# Fitting a nanobody to a Bacillales esterase

How does a binder cover a surface that mixes greasy side chains with charged ones? This site on an esterase from Bacillales presents leucine, valine, proline and phenylalanine alongside acidic and basic residues. Burying nonpolar surface generally pays, while taking a charge out of water carries a cost.

Target sequence: MEIAETTIEVRYAETDQMGVVYHNNYLVWMEIGRTRLIEKLGFRYFDMEEAGYLSPVLDVHIHYGKPLRYGQKAVVKTWIKGYDGLRVTYGYEICYEDTNEVAITGETQHVCVTKEDFRPVSLRRTFPNWHEAYLKALE

Starting nanobody: QVQLVESGGGLVQAGGSLRLSCAASGFKRPPTLAAWYRQAPGKEREWVAAILILEGRTKYADSVKGRFTISRDNAKNTVYLQMNSLKPEDTAVYYCYVFSDREYWGQGTQVTVSA

Folding the sequences together gives this model.
Amino acid sequence: MEIAETTIEVRYAETDQMGVVYHNNYLVWMEIGRTRLIEKLGFRYFDMEEAGYLSPVLDVHIHYGKPLRYGQKAVVKTWIKGYDGLRVTYGYEICYEDTNEVAITGETQHVCVTKEDFRPVSLRRTFPNWHEAYLKALE
Amino acid sequence: QVQLVESGGGLVQAGGSLRLSCAASGFKRPPTLAAWYRQAPGKEREWVAAILILEGRTKYADSVKGRFTISRDNAKNTVYLQMNSLKPEDTAVYYCYVFSDREYWGQGTQVTVSA
Repeated sequence: MEIAETTIEVRYAETDQMGVVYHNNYLVWMEIGRTRLIEKLGFRYFDMEEAGYLSPVLDVHIHYGKPLRYGQKAVVKTWIKGYDGLRVTYGYEICYEDTNEVAITGETQHVCVTKEDFRPVSLRRTFPNWHEAYLKALE
Repeated sequence: QVQLVESGGGLVQAGGSLRLSCAASGFKRPPTLAAWYRQAPGKEREWVAAILILEGRTKYADSVKGRFTISRDNAKNTVYLQMNSLKPEDTAVYYCYVFSDREYWGQGTQVTVSA
């Protein structure tokens, strides 16, 4: 199983009036982790987009176990949780850097679509190297 | 038992408006992608509009840009197509398309635009 790790320093602008990371910013951190994982597998979203395709987020699940605060560092761990040739599911853990304790968990589901009309396409036919990499990385 | 229930079709004069609805039910996971297609007699089915339901991004065929608007009401699991400034060329059977666990198609609703 391939796991990408990304360290995030919590920024003041990412926190609310109580000094706690505003929940929507965890989606940004998950995107960063997902991009790092894809790069670790040898690919870039940019190349998919240049070829006329997008990989939109279809579904998001987040569990907010413990808060992160300004001044802390987080480690975002990202992996392929599921893949069936059409849909990819990414898994995420966001941990406190200093203790390794899990604060937030999540998953996102994605599909490759054409830019023109958002029609779903299989990775096997359209991006065979991505397809093979996701099969090998699957948990 | 997934159901797509299309409504809002009918006869309208050129320059008029219609609003199509596609109510989705019976999905274990909510629909994530929706579109409208149409097919005129003797012609191939063509794409009209699409929406990414979670993020709300939309796309339109060139022939309908500025006249048609696709939207959704996530609380009702319903997708809409607002059709303004209708032309006789818009006469077709309109099909709802939804992607969730797989592709689903509605049975179609007739739109007829008279000169």

Residues are numbered sequentially along each chain, not by an antibody scheme. All structures and outcomes here are computed predictions, untested by experiment. Each trial makes one mutation in the current lead, initially the starting nanobody.

## Trial 1: K to T at position 28

Problem: The binder's K28, in CDR1, makes no stable contact with the esterase. What happens when it becomes a short, neutral threonine?

Solution: Predicted affinity is about the same, and the mutation is not kept. T28 finds no partner either. Elsewhere, binder K59 loses contact with target E116, at no evident cost.

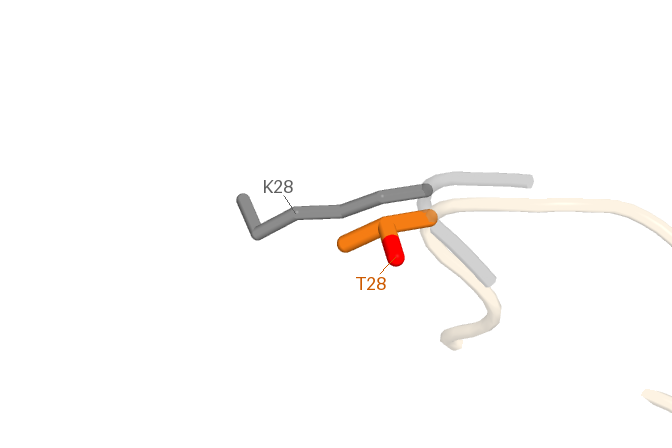
K to T at position 28, old side chain gray and new orange, with no target residue (blue in other close-ups) near enough to draw. Dashes in these pictures mark polar contacts in a single prediction; the text follows the consensus of the predictions, so the two can differ.

## Trial 2: R to S at position 29

Problem: R29 in CDR1 only grazes target Q109. How does a small serine compare?

Solution: The calculation has no real preference, so R29 stays. Serine makes no lasting contact, and the arginine probably contributes little here.

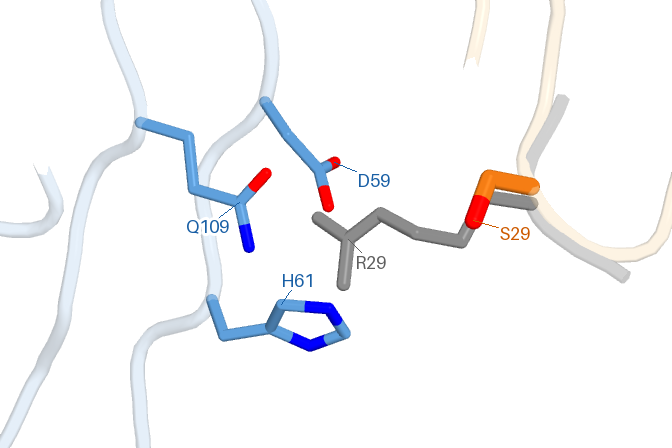
R to S at position 29, with target D59, H61 and Q109.

## Trial 3: L to F at position 33

Problem: L33 in CDR1 rests against target P120. What does a larger, aromatic side chain do here?

Solution: Predicted affinity decreases, and leucine stays. No reliable binding geometry emerges, possibly because the ring is too bulky for the space.

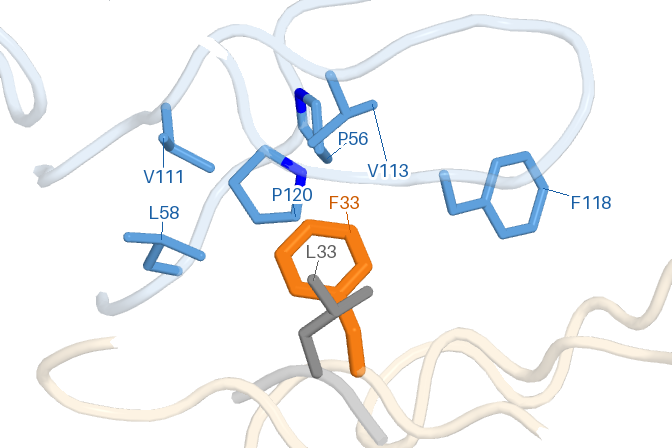
L to F at position 33, with target residues including L58, F118 and P120.

## Trial 4: R to Q at position 102

Problem: R102 in CDR3 brushes target R87. Does a neutral glutamine make a difference?

Solution: Predicted affinity hardly moves, and the current lead stands. Q102 has no persistent contact. Binder L33 and F99 both reach target L58, without a net benefit.

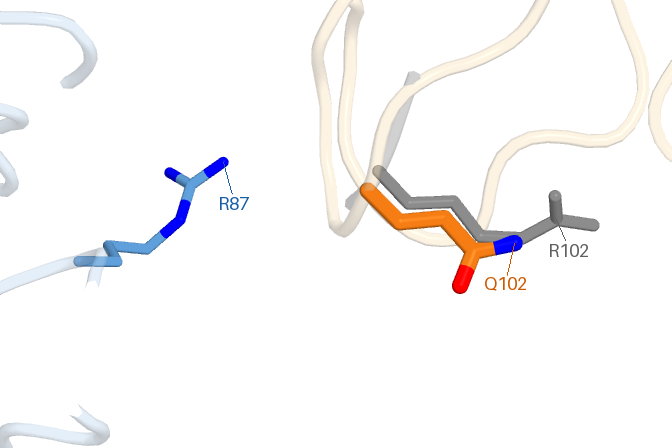
R to Q at position 102, with target R87.

## Trial 5: L to I at position 33

Problem: Binder L33 lies against target P120. What follows from swapping it for its isomer, isoleucine?

Solution: Predicted affinity increases greatly, and this becomes the current lead. I33 touches both L58 and P120 of the target, while binder Y97 gains contact with target R119, and binder F99 with target V111. Since phenylalanine is disfavored, shape probably matters more than added bulk: branching nearer the backbone may seat this residue and its neighbors better.

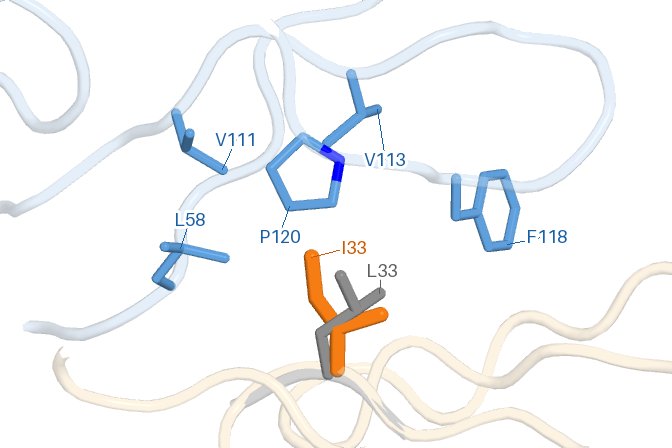
L to I at position 33, with target residues including L58, V111 and P120.

## Trial 6: L to Y at position 52

Problem: L52 in CDR2 sits against target P56 and F118. How does tyrosine fare beside these two rings?

Solution: The calculation strongly disfavors it, so L52 remains. The complex cannot be modelled with confidence, which suggests that the larger, hydroxyl-tipped ring does not fit this nonpolar spot.

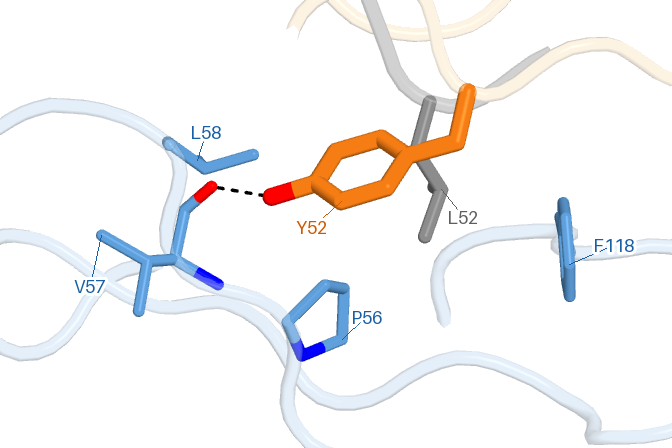
L to Y at position 52, with target P56, V57, L58 and F118.

## Trial 7: A to K at position 50

Problem: A50 in CDR2 touches target F118, next to the acidic D117. What does a long, positive lysine bring?

Solution: Predicted affinity decreases sharply, and the mutation is dropped. There is no dependable structure to inspect, but lysine may crowd F118 or bury its charge unpaired.

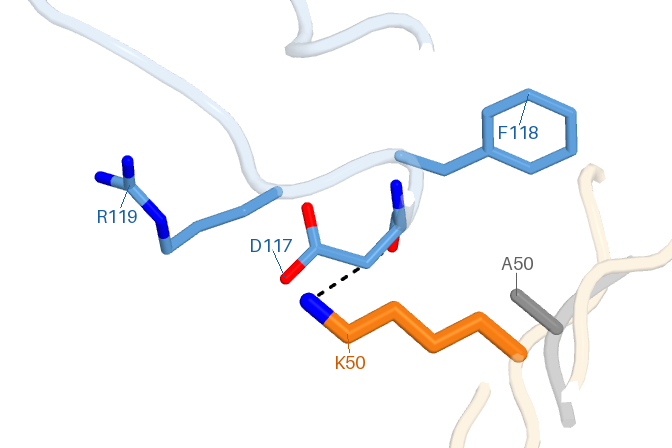
A to K at position 50, with target D117, F118 and R119.

## Trial 8: K to T at position 28

Problem: With I33 in place, binder K28 still lacks a stable target contact. How does threonine fare in this background?

Solution: Again the prediction is essentially unchanged, and K28 stays. Threonine also leaves the target alone, so this position seems to lie outside the interface.

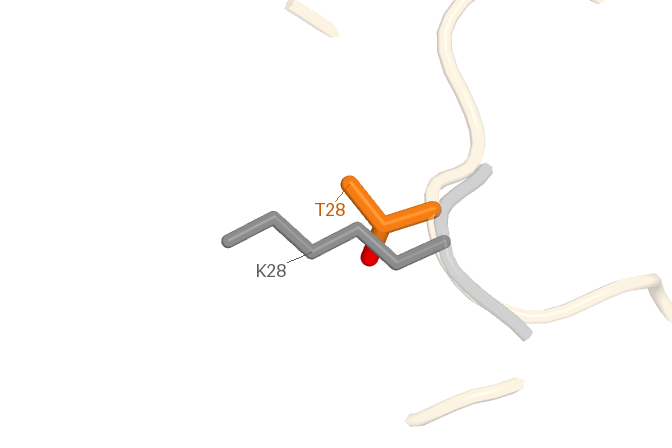
K to T at position 28, with no target residue near enough to draw.

## Trial 9: R to L at position 29

Problem: In the current lead, binder R29 lies against target R87, bringing two positive charges together. What if it becomes leucine?

Solution: Predicted affinity holds about level, and leucine is not adopted. L29 only skims R87, so any relief from repulsion may be offset by lost packing.

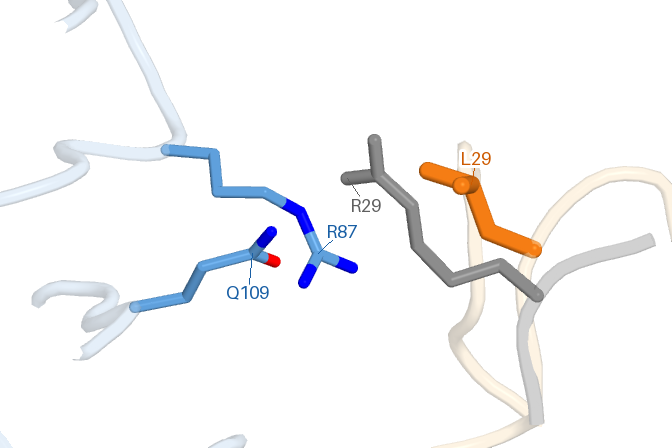
R to L at position 29, with target R87 and Q109.

## Trial 10: A to Q at position 50

Problem: The methyl group of binder A50 meets target F118. How does glutamine, polar but uncharged, do there?

Solution: It is heavily disfavored by the calculation, and alanine is retained. No convincing bound arrangement appears. Because lysine and glutamine fare alike, size is a likelier cause than charge.

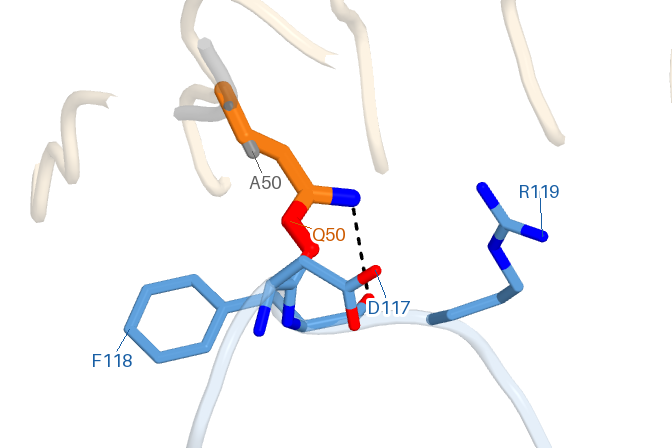
A to Q at position 50, with target D117, F118 and R119.

## Trial 11: R to M at position 57

Problem: R57 in CDR2 leans on target F118. What is the effect of a flexible, nonpolar methionine?

Solution: Little changes in predicted affinity, so the current lead stands. M57 keeps the F118 contact, and binder K59 gains a hydrogen bond to the backbone of target K115. The arginine's charge appears dispensable.

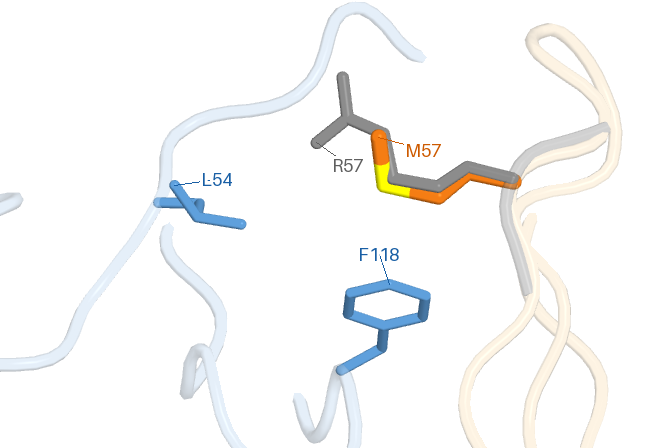
R to M at position 57, with target L54 and F118.

## Trial 12: R to E at position 29

Problem: Binder R29 still touches the like-charged target R87. What does reversing its charge do?

Solution: Predicted affinity increases, and E29 joins I33 in the current lead. The glutamate forms a salt bridge with R87. Serine and leucine remove the positive charge without benefit, so the new attraction probably explains the gain.

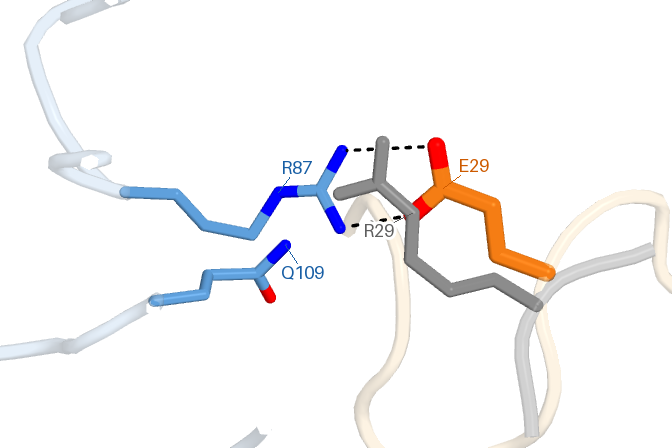
R to E at position 29, with target R87 and Q109.

## Trial 13: A to G at position 34

Problem: A34 in CDR1 has no regular contact with the target. Does removing its methyl group matter?

Solution: The calculation disfavors glycine, and A34 stays. G34 makes no stable contact either. Binder Y37 gains a hydrogen bond to target D117, but binder L54 and R57 lose their contacts with target V57 and F118, respectively. Glycine may loosen the structure supporting the binding loops.

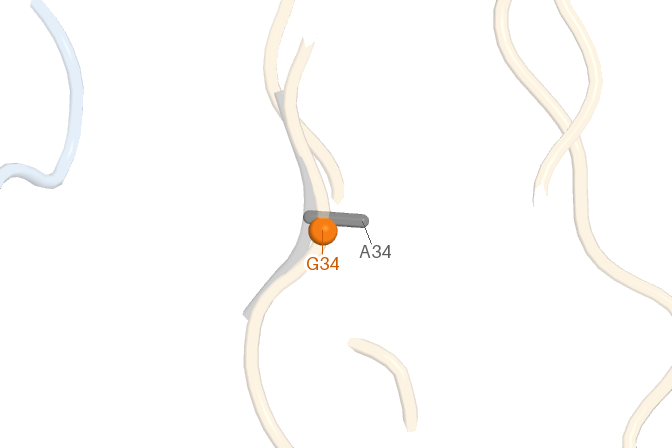
A to G at position 34, with no target residue near enough to draw.

## Trial 14: R to T at position 57

Problem: Binder R57 contacts target F118. How does a short, branched threonine compare?

Solution: The calculation favors it, and T57 is carried forward with I33 and E29. Threonine still touches F118, and the binder's framework Y37 gains a hydrogen bond to target D117. As the longer methionine gives no gain, compactness may be what helps the surfaces settle together.

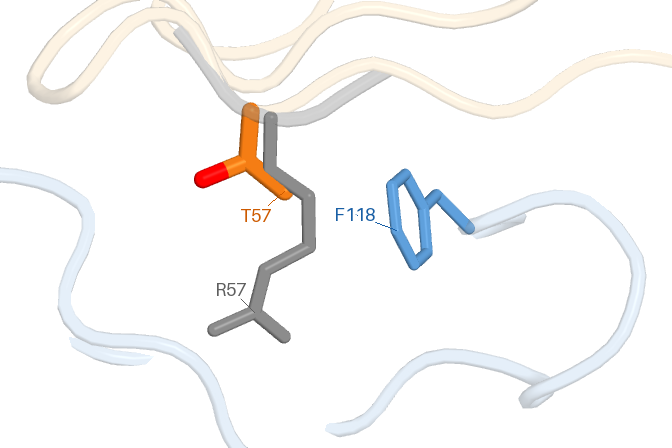
R to T at position 57, with target F118.

## Trial 15: S to D at position 100

Problem: S100 in CDR3 makes a backbone hydrogen bond to target R87. What comes of placing a negative charge here?

Solution: Predicted affinity decreases steeply, so serine stays. D100 keeps the hydrogen bond and forms a salt bridge with R87. However, binder E29 loses its own bridge to R87, binder F99 loses contact with that arginine, and binder Y37 no longer bonds to target D117. Aspartate seems to compete for R87, disrupting more than it adds.

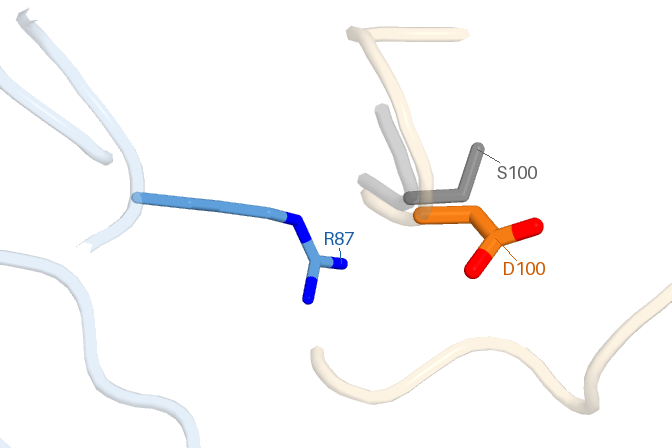
S to D at position 100, with target R87.

## Trial 16: F to T at position 99

Problem: F99 in CDR3 touches target L58, L86, R87, V111 and P120. What happens with threonine in its place?

Solution: A large decrease in predicted affinity leaves the current lead unchanged. The nanobody cannot be placed reliably, probably because threonine is too small and polar to cover this largely hydrophobic patch.

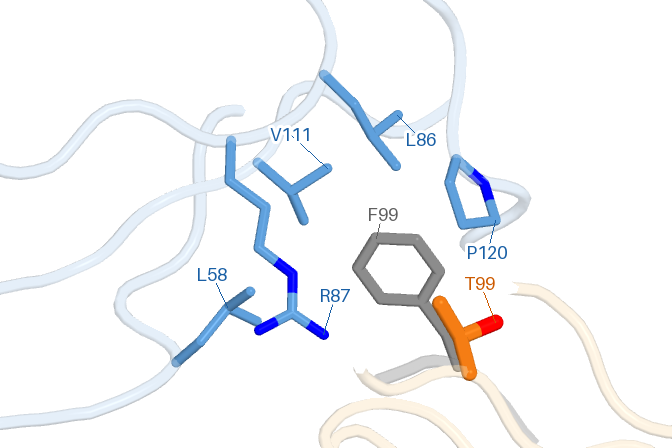
F to T at position 99, with target L58, L86, R87, V111 and P120.

## Trial 17: L to Y at position 54

Problem: The binder's L54, in CDR2, lies along target V57, L58 and D59. How does tyrosine suit this stretch?

Solution: It is disfavored by the calculation and is not kept. Y54 retains target L58 and reaches V60 but gives up V57 and D59, suggesting that the rigid ring follows this surface less well.

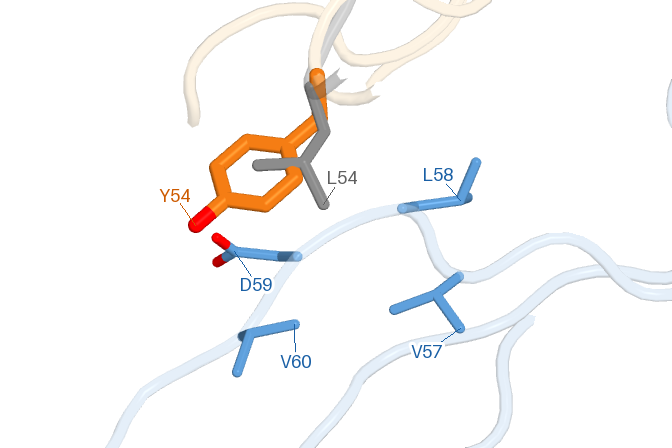
L to Y at position 54, with target V57, L58, D59 and V60.

## The resulting design

The best design overall comes from trial 14 and carries R to E at position 29, L to I at position 33 and R to T at position 57. Its predicted affinity is far higher than the starting nanobody's, and its interface is modelled with confidence.

Final sequence: QVQLVESGGGLVQAGGSLRLSCAASGFKEPPTIAAWYRQAPGKEREWVAAILILEGTTKYADSVKGRFTISRDNAKNTVYLQMNSLKPEDTAVYYCYVFSDREYWGQGTQVTVSA

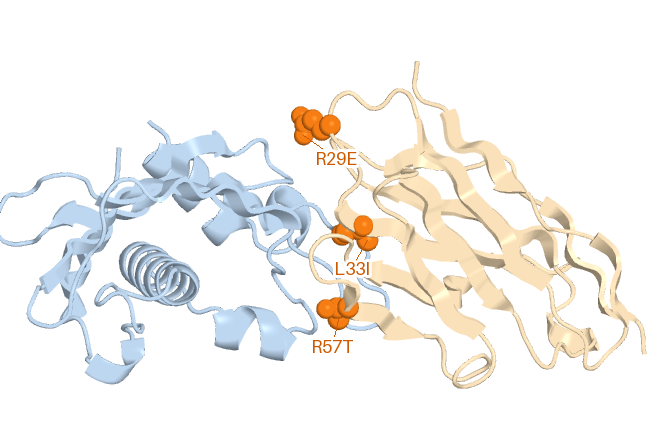
The final complex, target pale blue and binder pale orange, with side chains that differ from the start as orange spheres.

## What this target wants from a binder

The predictions favor a closely fitted nonpolar center. Binder I33 and the aromatic F99 share target L58 and P120. Target F118 is met by a small A50, an aliphatic L52 and a compact T57, while binder L54 follows target V57 to D59.

Around this center, they favor matched polar partners, notably an acidic binder residue at position 29 for target R87, which also bonds to the backbone of binder S100. In the final model, binder Y37 bonds to target D117 and R119, binder K59 to the backbone of target K115, and binder E103 pairs with target R119, although no trial varies these binder positions.

The calculation argues against the aromatic replacements tried at binder positions 33, 52 and 54, long polar side chains at 50, glycine at 34 and a small polar residue at 99. It also disfavors aspartate at 100 once E29 engages target R87: a new salt bridge has to be weighed against the contacts it displaces.